# Fitting a minibinder to an acidic, partly hydrophobic site on DMP19

A surface that mixes acidic and hydrophobic side chains asks two things of a binder. Its nonpolar patches need a close fit to exclude water, while its carboxylates need either a polar partner or continued access to solvent. This was the problem posed by the target, a DNA mimic protein DMP19 C-terminal domain-containing protein from Oscillospiraceae, for an 89-residue minibinder.

Target sequence: MKWFDGSELDVKQFTGESLCEKLSLEMWDSDSEQRAEFPDFIQSAMCIIDFDTITSMEGFSTPFFGEYTPEYYAQIIAAFRVIGDAQDADILAEALRLDAQYQEMSDSAADDAESDRLSDELSEKLSELETGLYLNTDADMWAMLYRWLDENLQKL

Starting binder: MFDFFFFFIDSILEFLKGTKNKPLRKLRLKILIYYKYYKKRIEKKRRESKKKKGGGKKKKSEDKAKKILRKFKEKVIELLKEFIKELNK

Modelled complex:
């Protein structure tokens, strides 16, 4: 498999966990074109790693909804679904719906005070959703991802 | 311009390089992941600031960059506190 640096990598040497570690360190200098050349199951892992990193660094409510295209949001949601993590996928889908709803209301805001109030309301709703994410529950998203990767690595 | 925080981060990453202690290896990994992510985010925000000619939009992009730096510093401190708690057990 052609890796980010142009070298050939035998990914069969990795477990799902060790592949996640390598991706977590090495994917950040890549662009969307390089990432799209990887097998779909690796692209799903990169989506989850990207979401985990931005949420851990910047929180759920602010950077998530300003930094990605709608298509990339859908790819992240699909990644959670394919590894078997429907609960987190559903939370993200609802968060995306709320963001779109509040964007429409904000576009019609009469003044900065109304816009600030709408932003505060959205932040409160996103904070409620965040309590259900794997980051804040006993759900073991990483176990699901590692199993998904192990299974796909065996199919190579 | 001297940036003490980044000199501190580089020193921690170098000090922990090659460690075989599993908790220290995980600490180094998390700091390194967040550092690489931070660099990507700041470079993106600097590019966005240069493309936007409006003073208000440029100021908003600079405010976001300061927020991202603050969050990164908070995350590194949080990781170090968790590690210190682990050492004391």
């Amino acid at each position: 498999m052609k890796w980010f640096d142009g070298s050939e990598l035998d990914v069969k040497q990795f477990t799902g966990e060790s592949l996640c570690e390598k991706l977590s360190l090495e994917m950040w200098d890549s662009d969307s074109e390089q990432r799209a050349e990887f097998p779909d199951f690796i692209q799903s892992a990169m989506c989850i790693i990207d979401f985990d990193t931005i949420t851990s660094m910047e929180g759920f409510s602010t950077p998530f909804f300003g930094e990605y295209t709608p298509e990339y949001y859908a790819q992240i949601i699909a990644a959670f679904r394919v590894i078997g993590d429907a609960q987190d996928a559903d939370i993200l889908a609802e968060a995306l719906r709320l963001d779109a709803q509040y964007q429409e209301m904000s576009d019609s805001a009469a003044d900065d005070a109304e816009s600030d109030r709408l932003s505060d309301e959205l932040s409160e709703k996103l904070s409620e959703l965040e309590t259900g994410l794997y980051l804040n529950t006993d759900a073991d998203m990483w176990a699901m991802l590692y199993r998904w990767l192990d299974e796909n690595l065996q199919k190579l | 311009m001297f940036d003490f925080f980044f000199f501190f981060i580089d020193s921690i990453l170098e000090f922990l390089k090659g460690t075989k202690n599993k908790p220290l290896r995980k600490l180094r990994l998390k700091i390194l992941i967040y550092y690489k992510y931070y660099k990507k985010r700041i470079e993106k925000k600097r590019r966005e600031s240069k493309k936007k000619k409006g003073g208000g939009k440029k100021k908003k992009s600079e405010d976001k960059a300061k927020k991202i730096l603050r969050k990164f510093k908070e995350k590194v401190i949080e990781l170090l506190k968790e590690f210190i708690k682990e050492l004391n057990k």

All structures and effects on binding described here were computed, and none was measured.

In the starting model, the binder's helix 2 laid L29, L32 and I33 against target L25, with Y34 and Y37 near target T53 and M57. Further along, binder R41, K44 and K45 formed salt bridges with target E67, and R41 also paired with target E58. Helix 3 contributed I68, K71, F72 and K75 around target S56, M57 and E58.

Each round edited the parent sequence, meaning the best design so far, and was compared with it. Edits always refer to binder residues.

## Round 1: I33V, K36N and R41K

When we introduced I33V, K36N and R41K, what we saw was looser predicted binding. In the parent, I33 rested on target S24 and L25, K36 grazed target L25 and W28, and R41 bridged target E58 and E67. The variant could not be placed reliably, so its new contacts were unknown. Valine offers less nonpolar surface than isoleucine, and lysine lacks arginine's broad guanidinium group, but no single edit could be blamed.

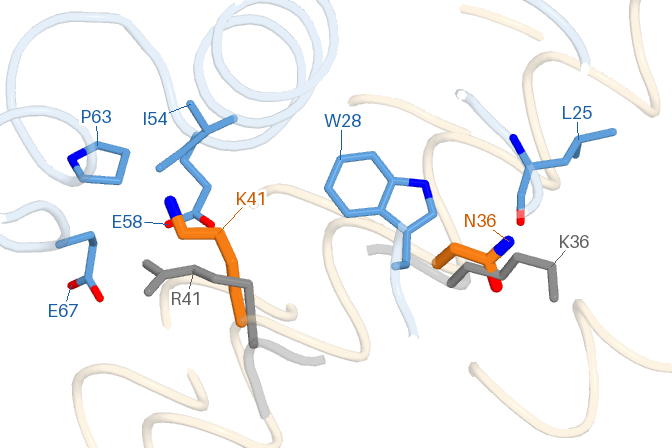
R41K and K36N, overlaid on the parent's pose near target L25, W28, E58 and E67, with old side chains gray, new ones orange and target residues blue. These views use one predicted model apiece and draw its polar contacts as dashes; the text goes by what most predictions agree on, which may be fewer bonds.

## Round 2: I68L

The I68L variant's predicted engagement with the target faded. I68, in helix 3, had leaned against target E58, and with leucine there the binding mode became uncertain. The two side chains are equally large but branch at different carbons, so local shape may have mattered. The contacts gave no firmer explanation.

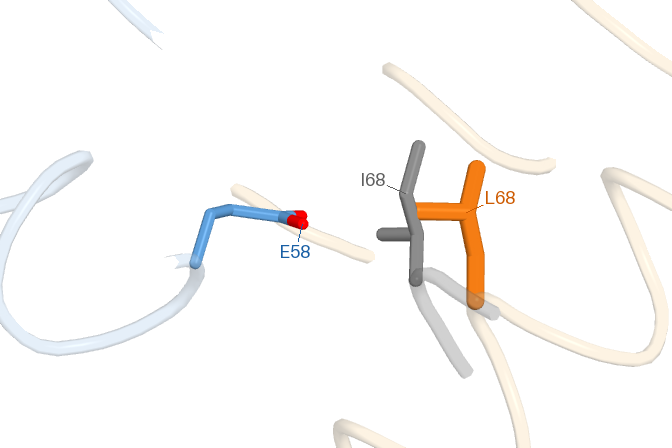
I68L beside target E58.

## Round 3: I33L

Judged against the parent sequence, the I33L variant's modelled hold on the target was looser. Isoleucine had fitted against target S24 and L25, whereas the leucine variant found no dependable pose. Because this edit stood alone and preserved hydrophobicity, it suggested that the patch favored isoleucine's particular shape, with its branch close to the backbone.

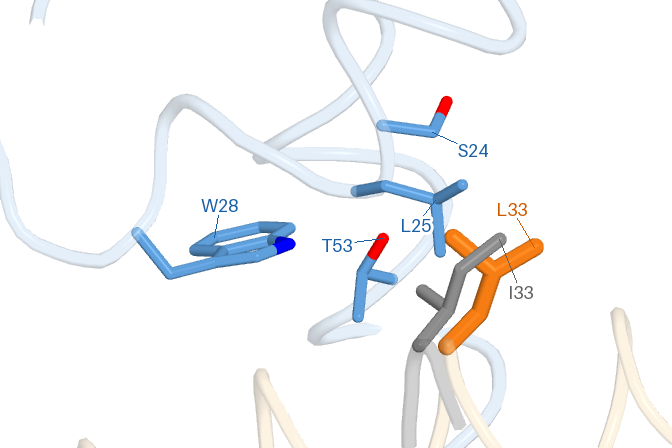
I33L, overlaid on the parent's pose, with target S24, L25, W28 and T53.

## Round 4: I33Y, Y34N and R41Y

The prediction was that I33Y, Y34N and R41Y together weakened binding. They put a bulky ring where I33 met target L25, removed the Y34 ring from target T53 and M57, and took away the charge facing target E58 and E67. Any of these could have been costly, and the modelled complex was too uncertain to tell them apart.

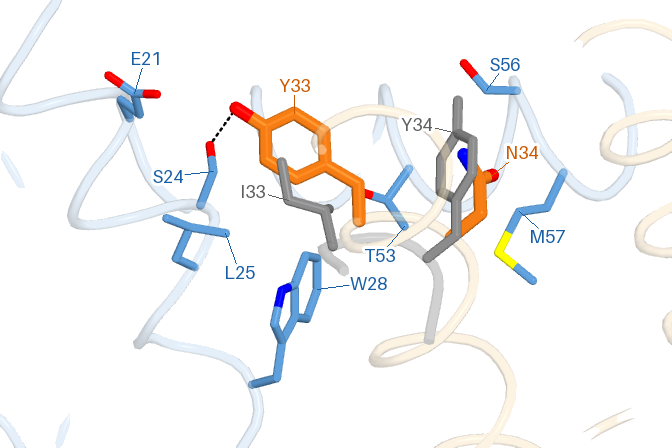
I33Y and Y34N amid target S24, L25, W28, T53 and M57.

## Round 5: K36N, Y37Q and I68L

The likely effect of K36N, Y37Q and I68L was that binding got weaker. Y37 had touched target W28, T53, I54 and M57 and hydrogen-bonded to target E58, but no trustworthy pose showed what glutamine did instead. Since I68L had already been unfavorable alone, this result said little about position 36 or 37.

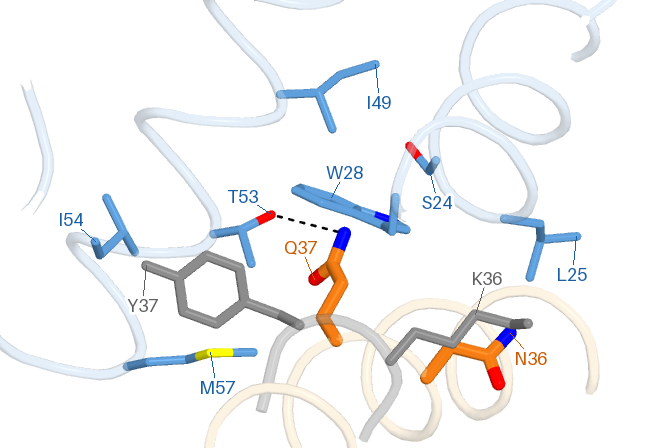
Y37Q and K36N near target L25, W28, T53, I54 and M57.

## Round 6: I68R

When we introduced I68R, predicted binding held about steady. Arginine kept isoleucine's packing against target E58 and added a salt bridge to it, while an unfavorable approach between binder E48 and target E67 disappeared. An exposed salt bridge often gains little, because both charges must give up some water to form it, and that may have applied here. The starting design remained the parent.

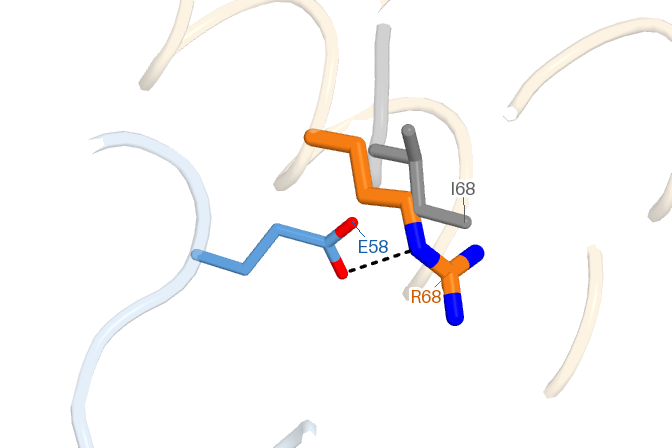
I68R beside target E58.

## Round 7: K36R, I68R and K75W

With K36R, I68R and K75W, the variant's engagement with the target likely faded. K75 had lain against target S56 and M57 and donated a hydrogen bond to the S56 backbone. The variant had no well-defined pose. I68R had been tolerated alone, which cast suspicion on the other edits, particularly the exchange of a flexible amine-bearing chain for a rigid indole.

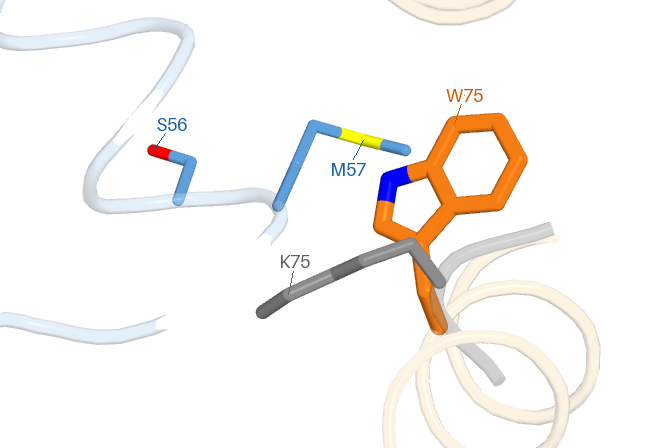
K75W next to target S56 and M57.

## Round 8: K67Q

Compared with the parent sequence, the K67Q variant's computed hold was looser. Binder K67, in helix 3, had only brushed target T62, yet the glutamine variant lost a credible pose. That faint contact did not explain the result, although removing positive charge near an acidic target might have contributed.

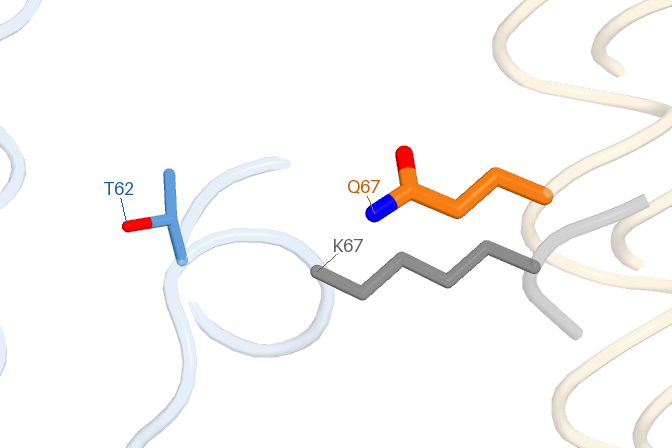
K67Q near target T62.

## Round 9: Y37A

The prediction was that Y37A greatly strengthened binding. Alanine touched only target W28, giving up tyrosine's packing on target T53, I54 and M57 and its hydrogen bond to target E58. Around it, however, binder K40 gained a hydrogen bond to the target S30 backbone, binder R41 reached target I54, and binder K71 settled against target E58. Binder K44 lost its salt bridge to target E67, and binder E48 no longer crowded that same acid.

The tyrosine may have propped the surfaces apart, with alanine letting its neighbors seat more comfortably. A residue rich in contacts is not necessarily a helpful one. Y37A was carried forward into the parent sequence.

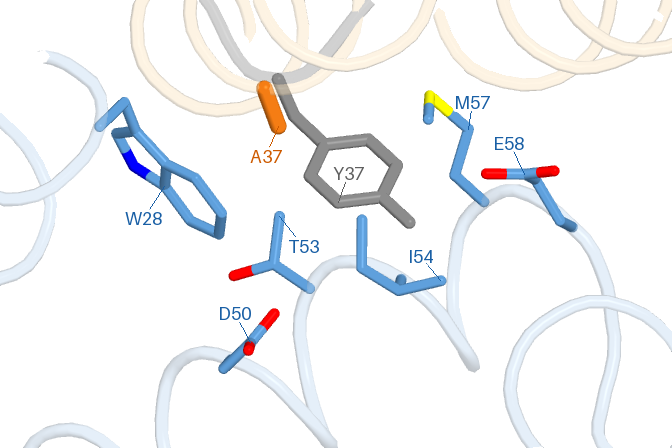
Y37A among target W28, D50, T53, I54, M57 and E58.

## Round 10: L32Q, I33V and K40Y

The likely effect of L32Q, I33V and K40Y was that binding got much weaker. L32 and I33 had both covered target L25, while K40 had bonded to the target S30 backbone. No reliable arrangement emerged for the variant. Making one partner of L25 polar and shrinking another plausibly spoiled that hydrophobic patch, though the effect of K40Y could not be separated.

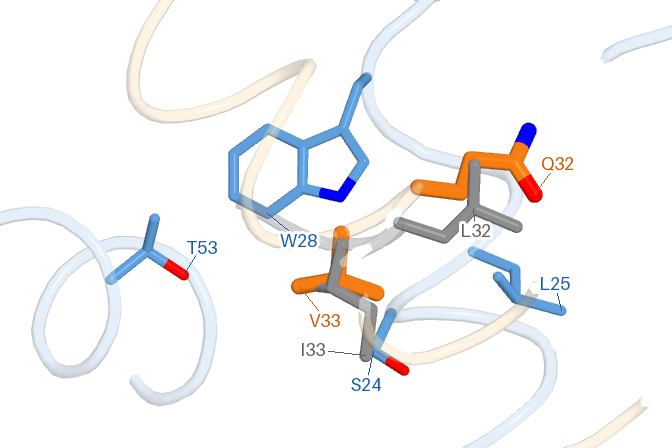
I33V and L32Q with target S24, L25, W28 and T53.

## Round 11: I31L, K36N and F83Y

When we introduced I31L, K36N and F83Y, we saw much looser predicted binding. Positions 31 and 83 made no lasting target contact before or after. N36 kept lysine's packing on target W28 and added a hydrogen bond to the target L25 backbone. Binder K40 traded its bond to target S30 for a salt bridge with target D29, and binder Y38 came to rest on target M57.

These respectable contacts did not account for the decline. Asparagine is a poor helix former, and the other edits could have disturbed the binder's own packing, but both ideas remained untested.

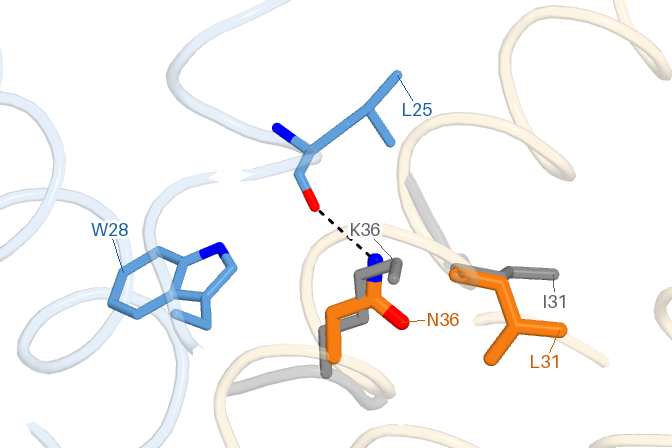
K36N and I31L, shown with target L25 and W28.

## Round 12: I9L, K40Y and A65K

With I9L, K40Y and A65K, the variant's predicted engagement with the target intensified. Position 40 gave up its hydrogen bond to the target S30 backbone and instead set a tyrosine against target W28, whose broad indole suits an aromatic neighbor. Positions 9 and 65 had no steady target contact in either design.

K40Y was the visible change at the interface, but its companions might have helped through the fold or overall charge. It had also been present in round 10, so its value there may have been masked by the other edits. All three edits joined Y37A in the parent sequence.

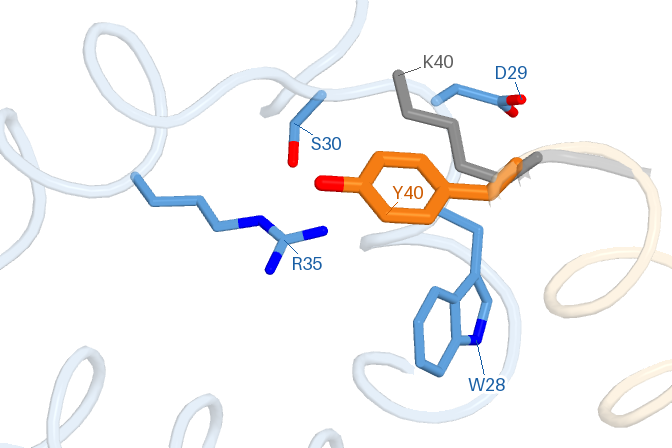
K40Y near target W28, D29, S30 and R35.

## Round 13: Y38D

Against the new parent sequence, the Y38D variant's modelled hold was looser. Tyrosine had only skimmed target M57. Aspartate packed against it but brought a negative charge close to target E58. Binder I68 and F72 lost their respective contacts with target E58 and M57, although binder K36 gained a hydrogen bond to the target L25 backbone. Charge repulsion plausibly unsettled the seating of helix 3.

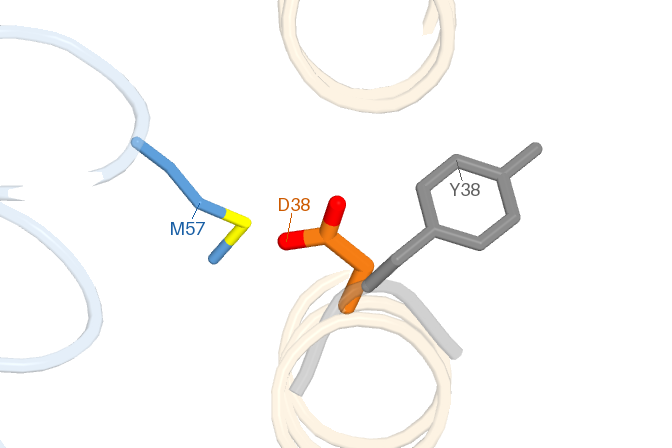
Y38D beside target M57.

## Round 14: K75L

The prediction was that K75L greatly weakened binding. Leucine still lay against target S56 and M57, but could not make lysine's hydrogen bond to the S56 backbone. Elsewhere, binder Y34 left target S56, binder K36 lost a salt bridge to target D29, and binder K71 lost touch with target E58.

New contacts, from binder Y34, A37 and K44 to target D52, T53 and E67 respectively, evidently did not compensate. The lysine's amine may have anchored this edge of the interface, a reading also consistent with the K75W variant in round 7.

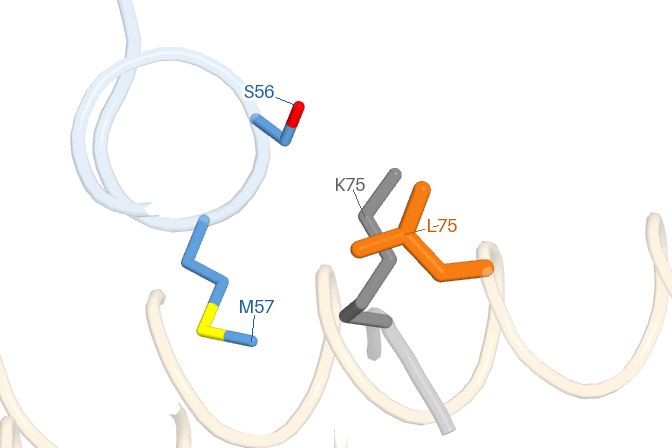
K75L next to target S56 and M57.

## Round 15: L29H, Y34I and R41K

The likely effect of L29H, Y34I and R41K was that binding got far weaker. In the parent, L29 met target E21 and L25, Y34 spread across target T53, S56 and M57, and R41 touched target I54 while bridging target E58 and E67. With hydrophobic cover, ring size and charge geometry changed together, the placement became unreliable and the cause stayed unresolved.

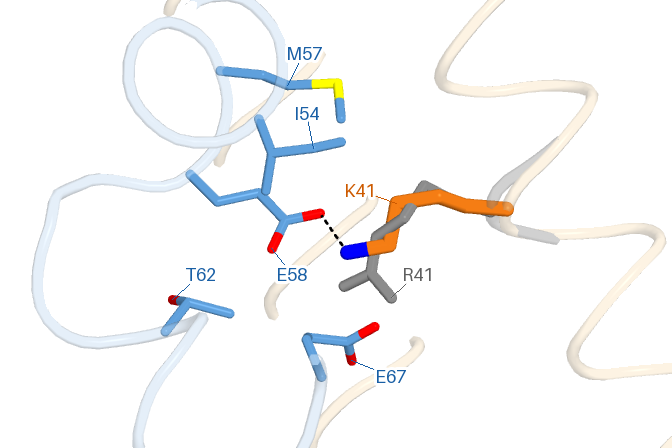
R41K with target I54, M57, E58, T62 and E67.

## Round 16: I33M, R41K and F72W

When we introduced I33M, R41K and F72W, predicted binding became much looser. Methionine replaced the branched side chain on target S24 and L25, and tryptophan enlarged the ring that had rested on target M57. No convincing pose remained. R41K again appeared in a losing combination, perhaps because lysine spans target E58 and E67 less well, but it was never tested alone.

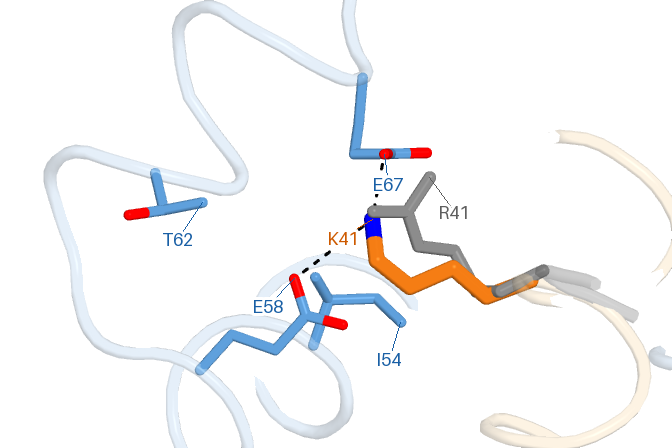
R41K with target I54, E58, T62 and E67.

## Round 17: I12F

The I12F variant's engagement with the target likely remained steady. Neither side chain at this helix 1 position made a persistent target contact, so the larger ring had no evident surface to exploit. The edit was not kept.

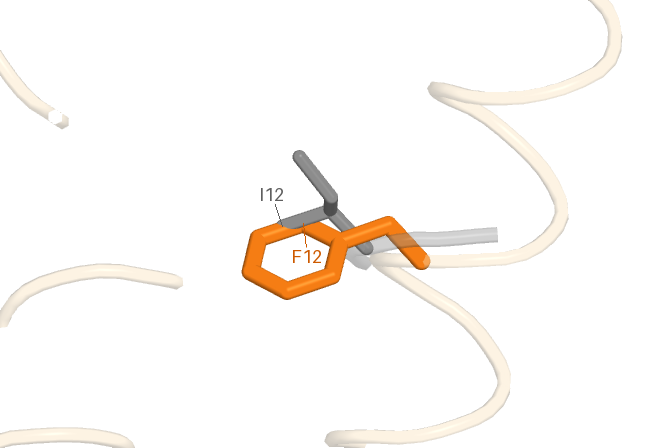
I12F, with no target residue close enough to be drawn.

## The resulting design

The best design was the round 12 variant, carrying I9L, Y37A, K40Y and A65K. Its interface was modelled with confidence, and its predicted binding was far better than that of the starting design.

Final binder: MFDFFFFFLDSILEFLKGTKNKPLRKLRLKILIYYKAYKYRIEKKRRESKKKKGGGKKKKSEDKKKKILRKFKEKVIELLKEFIKELNK

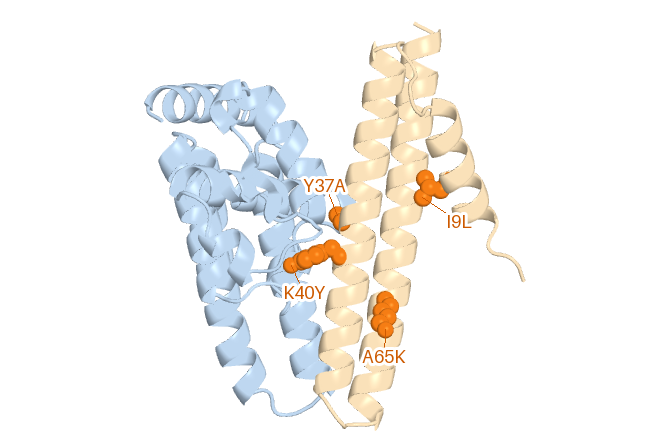
The whole final complex, with the target pale blue, the binder pale orange and side chains that differ from the start as orange spheres.

## What this target wants from a binder

The predictions favored hydrophobic cover for target L25 from binder L29, L32 and I33, with even leucine a poor substitute at position 33. Beside target W28, they favored a small residue at binder position 37, the clearest single gain. Tyrosine at position 40 also suited W28, though it was only tested with other edits. Binder K36 lay on the same ring and paired with target D29.

Around target S56 and M57, the preferred model used the aromatic rings of binder Y34 and F72, together with K75, whose backbone hydrogen bond leucine could not replace. Target E58 and E67 were met by binder R41, with K45 also serving E67. Binder position 68 accepted isoleucine or arginine, but not leucine.

The predictions argued against restoring tyrosine at binder position 37, placing an acid at position 38 near target E58, or replacing the lysine at 75 with a nonpolar side chain. The starting design also fared worse without binder K67. Overall, they favored close fit and well-placed positive groups over simply accumulating contacts.